Mutating a nanobody against a Sphingomonadales NIPSNAP domain-containing protein

The surface that the nanobody covered on this NIPSNAP domain-containing protein spanned several helices, a loop and part of a β-sheet. It mixed aromatic and aliphatic side chains with arginines and acidic residues. All structures and binding outcomes described here were predicted, and none was measured.

Target sequence: MIRKISTTIAAAAFMLTAVPAYSQDAEQARTTYRIEFLKLKAGQQERWIELGEKYFGPATDAAGQKQPDVHYLMSGPWDIMMVMEMPRGMAMLDSHNPPERAAFRAAFEKVAGGKEAAEKLFAEDDAIVTESMVLYSHTHP

Starting nanobody sequence: QVQLVESGGGLVQVGGSLRLSCVVSGSVSAMGIIGWYRQAPGKRREMVADIWHRLFDNYAGSVKGRFTISRDNAKKTSYLQMNNVKPEDTGVYYCRLDDDDDYWGQGTQVTVSS

Computed backbone of the complex, before any changes:
Amino acid sequence: MIRKISTTIAAAAFMLTAVPAYSQDAEQARTTYRIEFLKLKAGQQERWIELGEKYFGPATDAAGQKQPDVHYLMSGPWDIMMVMEMPRGMAMLDSHNPPERAAFRAAFEKVAGGKEAAEKLFAEDDAIVTESMVLYSHTHP
Amino acid sequence: QVQLVESGGGLVQVGGSLRLSCVVSGSVSAMGIIGWYRQAPGKRREMVADIWHRLFDNYAGSVKGRFTISRDNAKKTSYLQMNNVKPEDTGVYYCRLDDDDDYWGQGTQVTVSS
């Protein structure tokens, strides 16, 4: 009478450490963007660029924020498309006094040389930008 | 003297769209914050959206994704685009300009019906 020897010791040993490796690439959060389209007053594109390079860009950097990607549009009804990354996503829109707005306002006043100078530069930008539109987007990683 | 005049209110069906306008007259700072507030009957006035310059727009959670504030500073006009409106959006909508002083419009009625 031959009995089968049941050995379960090897099966129990395999269950102790079987943890699969995880890939995290498919779970990466989507990046949120604010996209602004501008029309500029005729003949004012070089001045608009100068305002960006001299004042708005440096103020963005001083506020610890990323400058928008600026596209000079070659077709369609808009002159400029600006794409700005929103590092906190749509949560950046949930505050009456968001810290990013306060930081940029303070930095811009310094770069401009005071509150009155900043107001004049914003008024000049207002006179150059004749129309604008804002969209929000996500990308897939 | 600064004045704010709202327009574009009225009756709109649930799920519909409406665009409000606020025209600002007078001498104002380009650094002012322009916003939209609303008041339902028996409720406190609440912020709906605001924007500084053309930048840093903000929304109440109840309207985020449905409403969009924009500002045409050359025309001294703010717009509130209201999409996919709900019964709870019913109320009087006020334009506000937070400049060195605080300015309010007269309000425009929005009524959402089924």

Residues are numbered sequentially along each chain, without an antibody numbering scheme. In the starting model, the nanobody's CDR2 loop made most of the contacts, while CDR1 lay against the target helix bearing Glu119 and Phe122. Each design was built from, and compared with, the best design so far.

Design 1. Tyr59→His, in CDR2, was expected to reduce affinity. The backbone hydrogen bond to target Leu93 survived, but the tyrosine's packing against that leucine was lost. The smaller, more polar imidazole was probably a poorer partner for an aliphatic side chain.

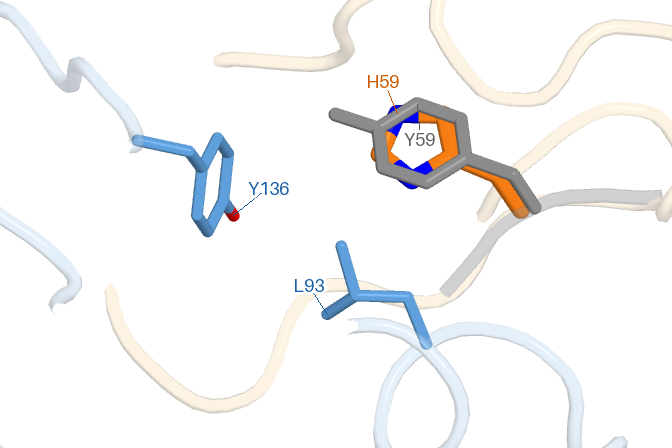
Tyr59→His near target Leu93 and Tyr136, with the old side chain in gray, the new one in orange and target residues in blue. Here and below, any dashes link polar atoms that lie close in one sampled model; the description keeps to bonds found in a majority of the models.

Design 2. With Asn58→Pro in CDR2, expected affinity fell. The asparagine had rested against target Pro98, whereas the mutant could not be placed reliably. Proline restricts the backbone and may have distorted the stretch through which the nanobody's Tyr59 bonded to the target.

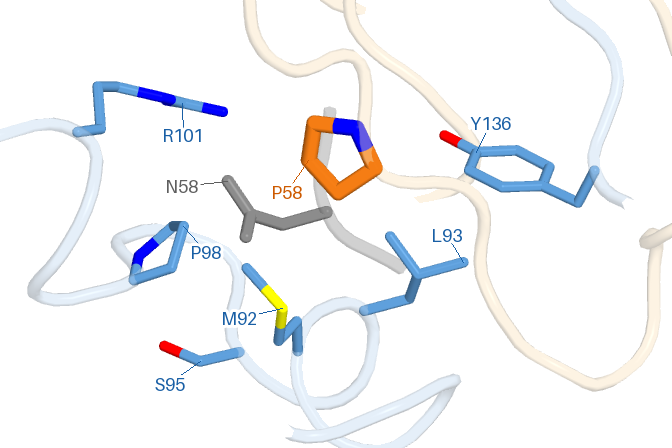
Asn58→Pro with target Met92, Leu93, Ser95 and Pro98.

Design 3. Ser29→Trp/Arg54→Glu/Tyr59→Lys was expected to reduce affinity sharply. No dependable binding geometry emerged. In CDR1, Ser29 had only grazed target Glu119. Arg54, in CDR2, had formed salt bridges with target Glu36 and Asp125, so a glutamate there would face like charges. Lys59 also removed the ring that lay on target Leu93. Charge reversal was a plausible cause, although the mutations were not separated.

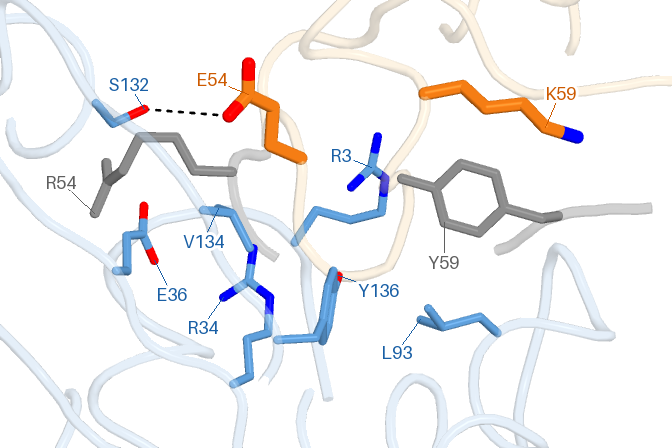
Arg54→Glu and Tyr59→Lys with target Arg34, Glu36, Leu93 and Tyr136.

Design 4. The CDR2 combination His53→Arg/Asp57→Met/Asn58→Val lowered expected affinity. His53 had hydrogen-bonded to target Asp125 and Asp126, Asp57 had paired with target Arg34 and Tyr136, and Asn58 had touched target Pro98. The new pose was uncertain. Methionine cannot replace a carboxylate in a salt bridge, but any of the three mutations could have contributed.

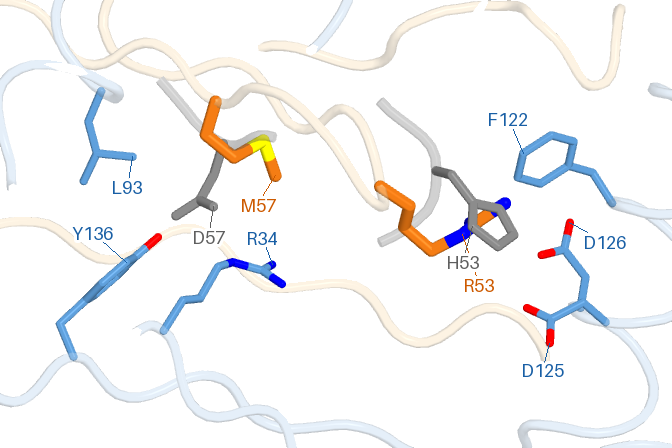
His53→Arg and Asp57→Met, laid onto the earlier design's pose, with target Arg34, Asp125, Asp126 and Tyr136.

Design 5. Ser29→Pro was expected to enhance affinity and gave the best design so far. Like serine, the proline merely brushed target Glu119. However, the backbones of neighboring Ala30 and Met31 gained hydrogen bonds to that glutamate, and the nanobody's Ile33 now met target Arg105. Proline may have held CDR1 in a shape suited to the helix.

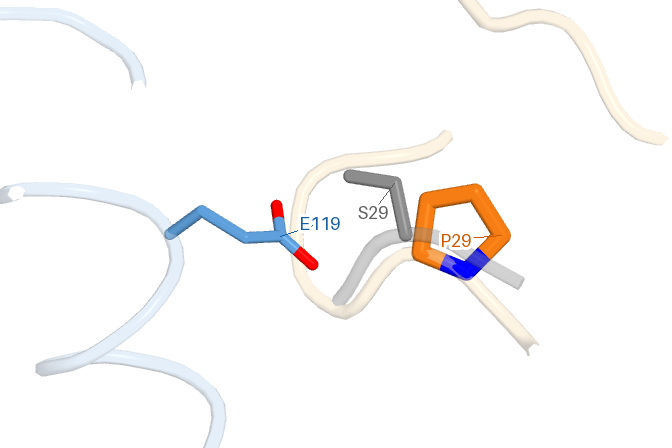
Ser29→Pro beside target Glu119.

Design 6. Ile33→Trp, in CDR1, left expected affinity about unchanged. The indole lay against target His96 and Arg101 instead of Arg105, and the nanobody shifted. New contacts included Leu55 on target Phe104, while the nanobody's Phe56 lost a backbone hydrogen bond to target Arg101. Gains and losses apparently balanced, and Ile33 was retained.

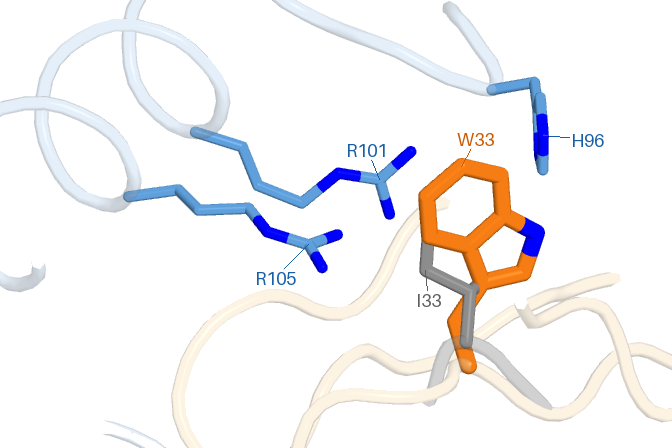
Ile33→Trp with target His96, Arg101 and Arg105.

Design 7. For Met31→Ile/Ile51→Tyr/Asp57→Met, a large reduction in affinity was expected. The complex could not be modelled with confidence. Met31 had reached target Glu109, Ala118, Glu119 and Phe122, which a shorter, branched isoleucine might not do. Ile51 in CDR2 had scarcely met target Arg101, and Met57 again removed the acid facing target Arg34. Their separate effects remained unknown.

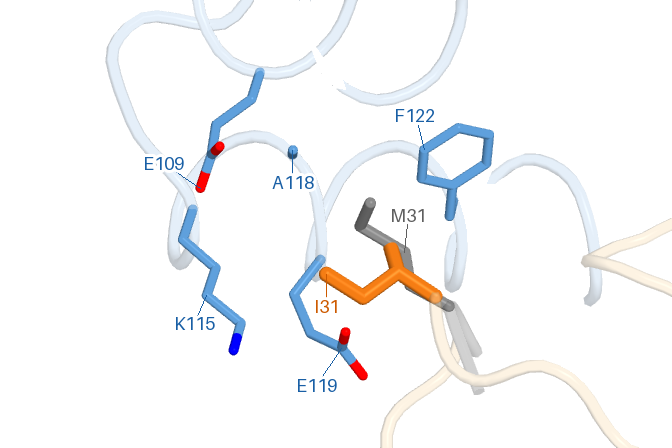
Met31→Ile with target Glu109, Ala118, Glu119 and Phe122.

Design 8. Ile33→Phe/Phe56→Leu/Tyr59→Leu was expected to reduce affinity. Phe33 found no stable partner. In CDR2, Leu56 packed against target Met92, Leu93 and Glu100, giving up the ring's packing on Arg101 and Phe104, while Leu59 kept its hold on target Leu93. The pose moved, drawing CDR1 toward target Asp126 and costing Ala30 its contacts with target Glu119 and Phe122. No single mutation could be blamed.

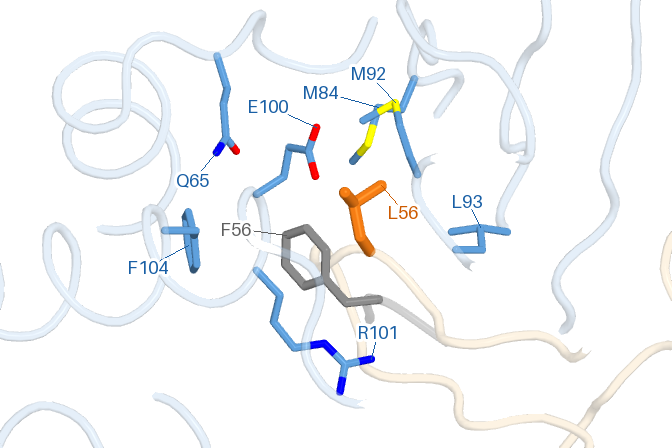
Phe56→Leu with target Met92, Leu93, Glu100, Arg101 and Phe104.

Design 9. Expected affinity dropped with Pro29→Glu. Where proline had made only glancing contact, the new carboxylate sat close to target Glu119, and the pose changed. Repulsion between the acids, the loss of proline's rigidity, or both could explain this.

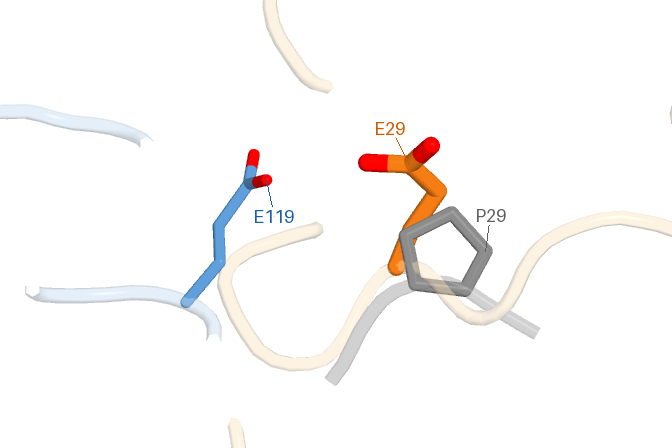
Pro29→Glu beside target Glu119.

Design 10. Ala30→Leu, in CDR1, was expected to reduce affinity. Alanine had fitted against target Phe122 and Ala123 while its backbone bonded to Glu119, but leucine kept only the Ala123 contact. The nanobody moved, and its His53 lost a hydrogen bond to target Asp126. The helix seemed to leave little room for a larger side chain.

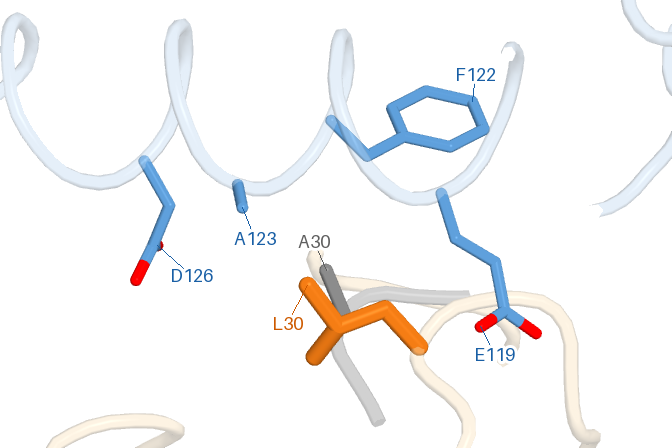
Ala30→Leu with target Glu119, Phe122, Ala123 and Asp126.

Design 11. A steep fall in expected affinity followed Trp52→Thr in CDR2. The indole had packed against target Arg101, Phe104, Arg105 and Phe122, and without it no credible pose was found. A broad aromatic ring suits both phenyl rings and the flat faces of arginines, and threonine was probably too small to span them.

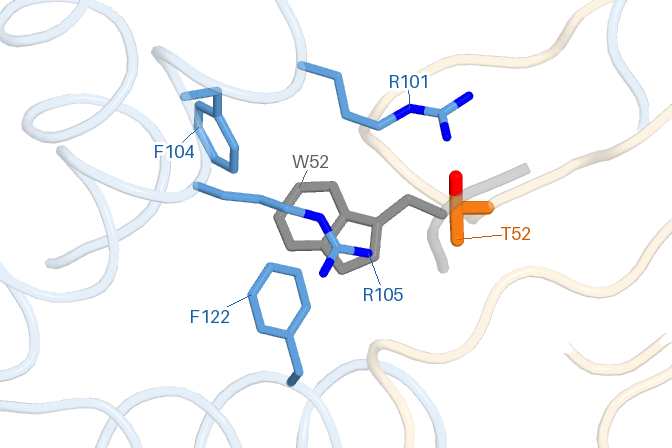
Trp52→Thr with target Arg101, Phe104, Arg105 and Phe122.

Design 12. Gly32→Ser, in CDR1, was expected to enhance affinity, making this the best design so far. Neither residue touched the target consistently, and the nanobody's Ile33 lost its contact with target Arg105. The contacts did not explain the gain, though replacing glycine may have steadied the loop.

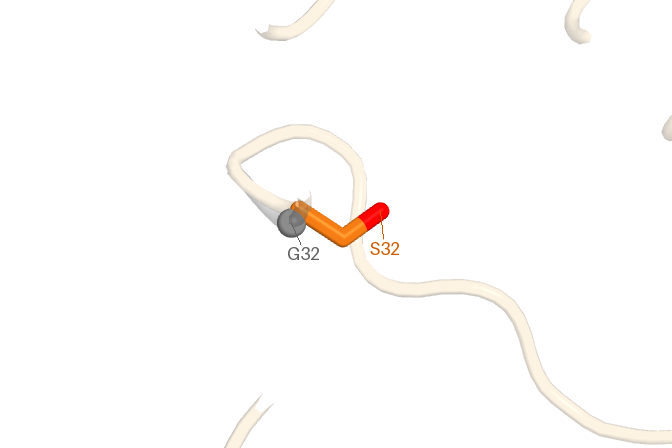
Gly32→Ser, with no target residue close enough to be drawn.

Design 13. Asp50→Tyr, in CDR2, reduced expected affinity. A salt bridge with target Arg101 gave way to hydrogen bonds with the backbone of target Leu93 and Ser95 and packing on Ser95 and His96. The pose shifted, and the nanobody's Trp52 came away from target Phe104 and Arg105. That displacement may have outweighed the new contacts.

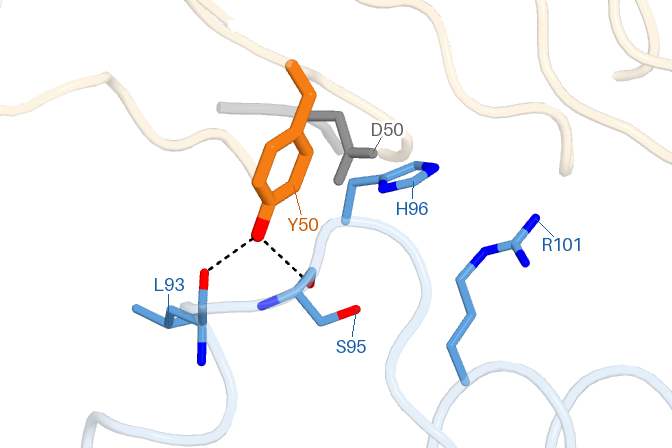
Asp50→Tyr with target Leu93, Ser95, His96 and Arg101.

Design 14. Asp50→Asn made little difference to expected affinity. The amide replaced the salt bridge with hydrogen bonds to target Arg101 and the backbone of His96, while the nanobody's Met47 and Tyr59 lost contacts with target Ser95. A negative charge therefore seemed dispensable here. The mutation was not carried forward.

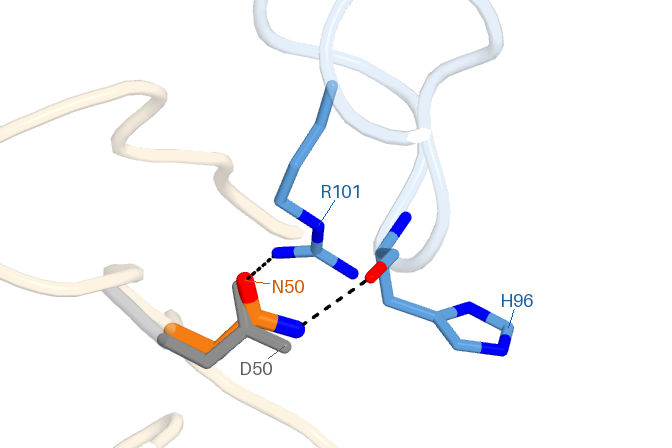
Asp50→Asn with target His96 and Arg101.

Design 15. Phe56→Ile was expected to reduce affinity greatly. The ring had been seated against target Glu100, Arg101 and Phe104, whereas isoleucine only skimmed Met84, Met92, Glu100 and Arg101. The nanobody shifted, and its Tyr59 lost a backbone bond to target Ser95. Consistent with design 8, this site appeared to need an aromatic ring's reach and flat face, beyond simple hydrophobicity.

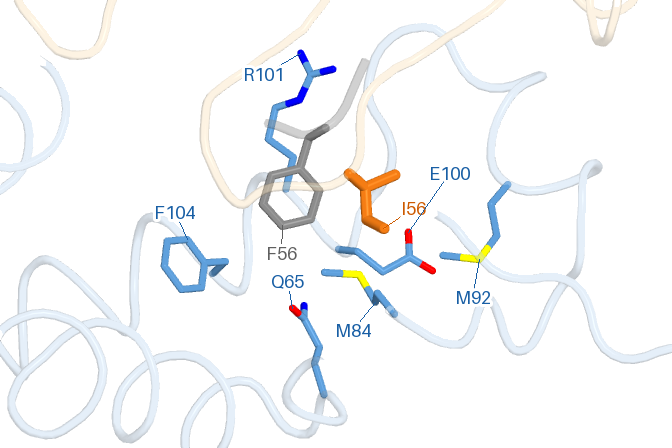
Phe56→Ile with target Met84, Met92, Glu100, Arg101 and Phe104.

Design 16. Asp50→Tyr/His53→Ser/Asp57→Glu was expected to enhance affinity and became the best design so far. Tyr50 traded the salt bridge with target Arg101 for a hydrogen bond to the backbone of Ser95. Ser53 still touched target Phe122 but lacked histidine's bonds to Asp125 and Asp126, and Glu57 preserved the pairing with target Arg34 and Tyr136. The nanobody's Leu55 and Lys64 gained packing on target Phe104 and Leu93, respectively. Unlike in design 13, Trp52 kept its partners. The accompanying mutations may have accommodated the tyrosine, but the gain could be credited only to the combination.

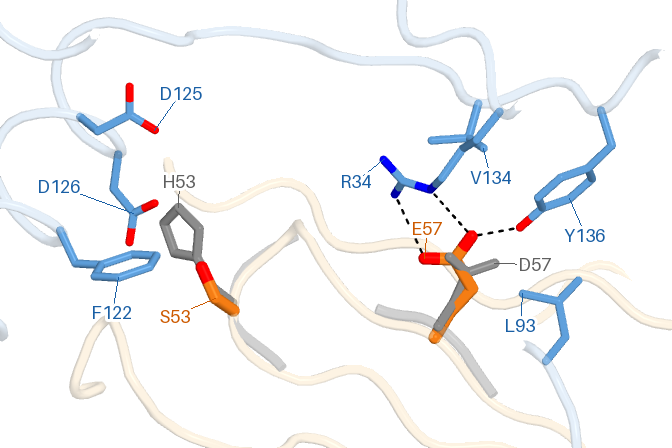
Asp57→Glu and His53→Ser with target Arg34, Phe122, Asp125, Asp126 and Tyr136.

Design 16 was the best overall, carrying Ser29→Pro/Gly32→Ser/Asp50→Tyr/His53→Ser/Asp57→Glu. Its expected affinity was far above that of the starting nanobody, although confidence in its modelled interface was moderate.

Final nanobody sequence: QVQLVESGGGLVQVGGSLRLSCVVSGSVPAMSIIGWYRQAPGKRREMVAYIWSRLFENYAGSVKGRFTISRDNAKKTSYLQMNNVKPEDTGVYYCRLDDDDDYWGQGTQVTVSS

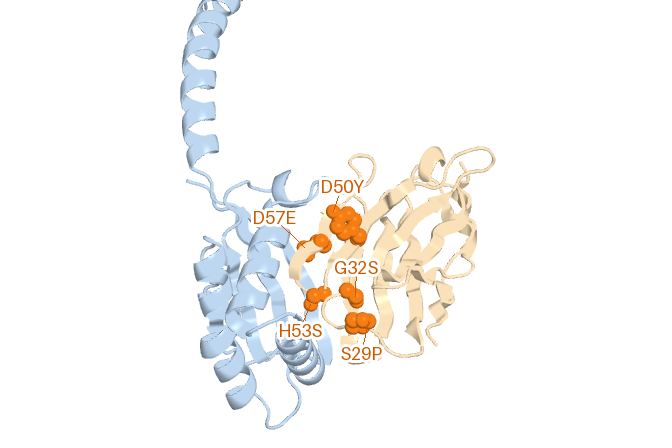
The final complex, with the target in pale blue, the nanobody in pale orange and side chains that differ from the start as orange spheres.

For this target, the predictions favored large aromatic side chains at nanobody positions 52 and 56, against the patch around target Arg101 and Phe104, and a tyrosine at 59 against target Leu93. They also supported keeping Arg54 opposite target Glu36 and Asp125, and an acid at 57 opposite target Arg34, although these were only changed in combinations. In CDR1, they favored proline at 29, a small residue at 30 and serine at 32, with the backbone bonded to target Glu119. Met31 was retained but never tested alone.

The predictions disfavored smaller, nonaromatic replacements at nanobody positions 52 and 56, an acid at 29, bulk at 30 and proline at 58. Position 50 did not need its charge, but tyrosine there was favored only together with Ser53 and Glu57.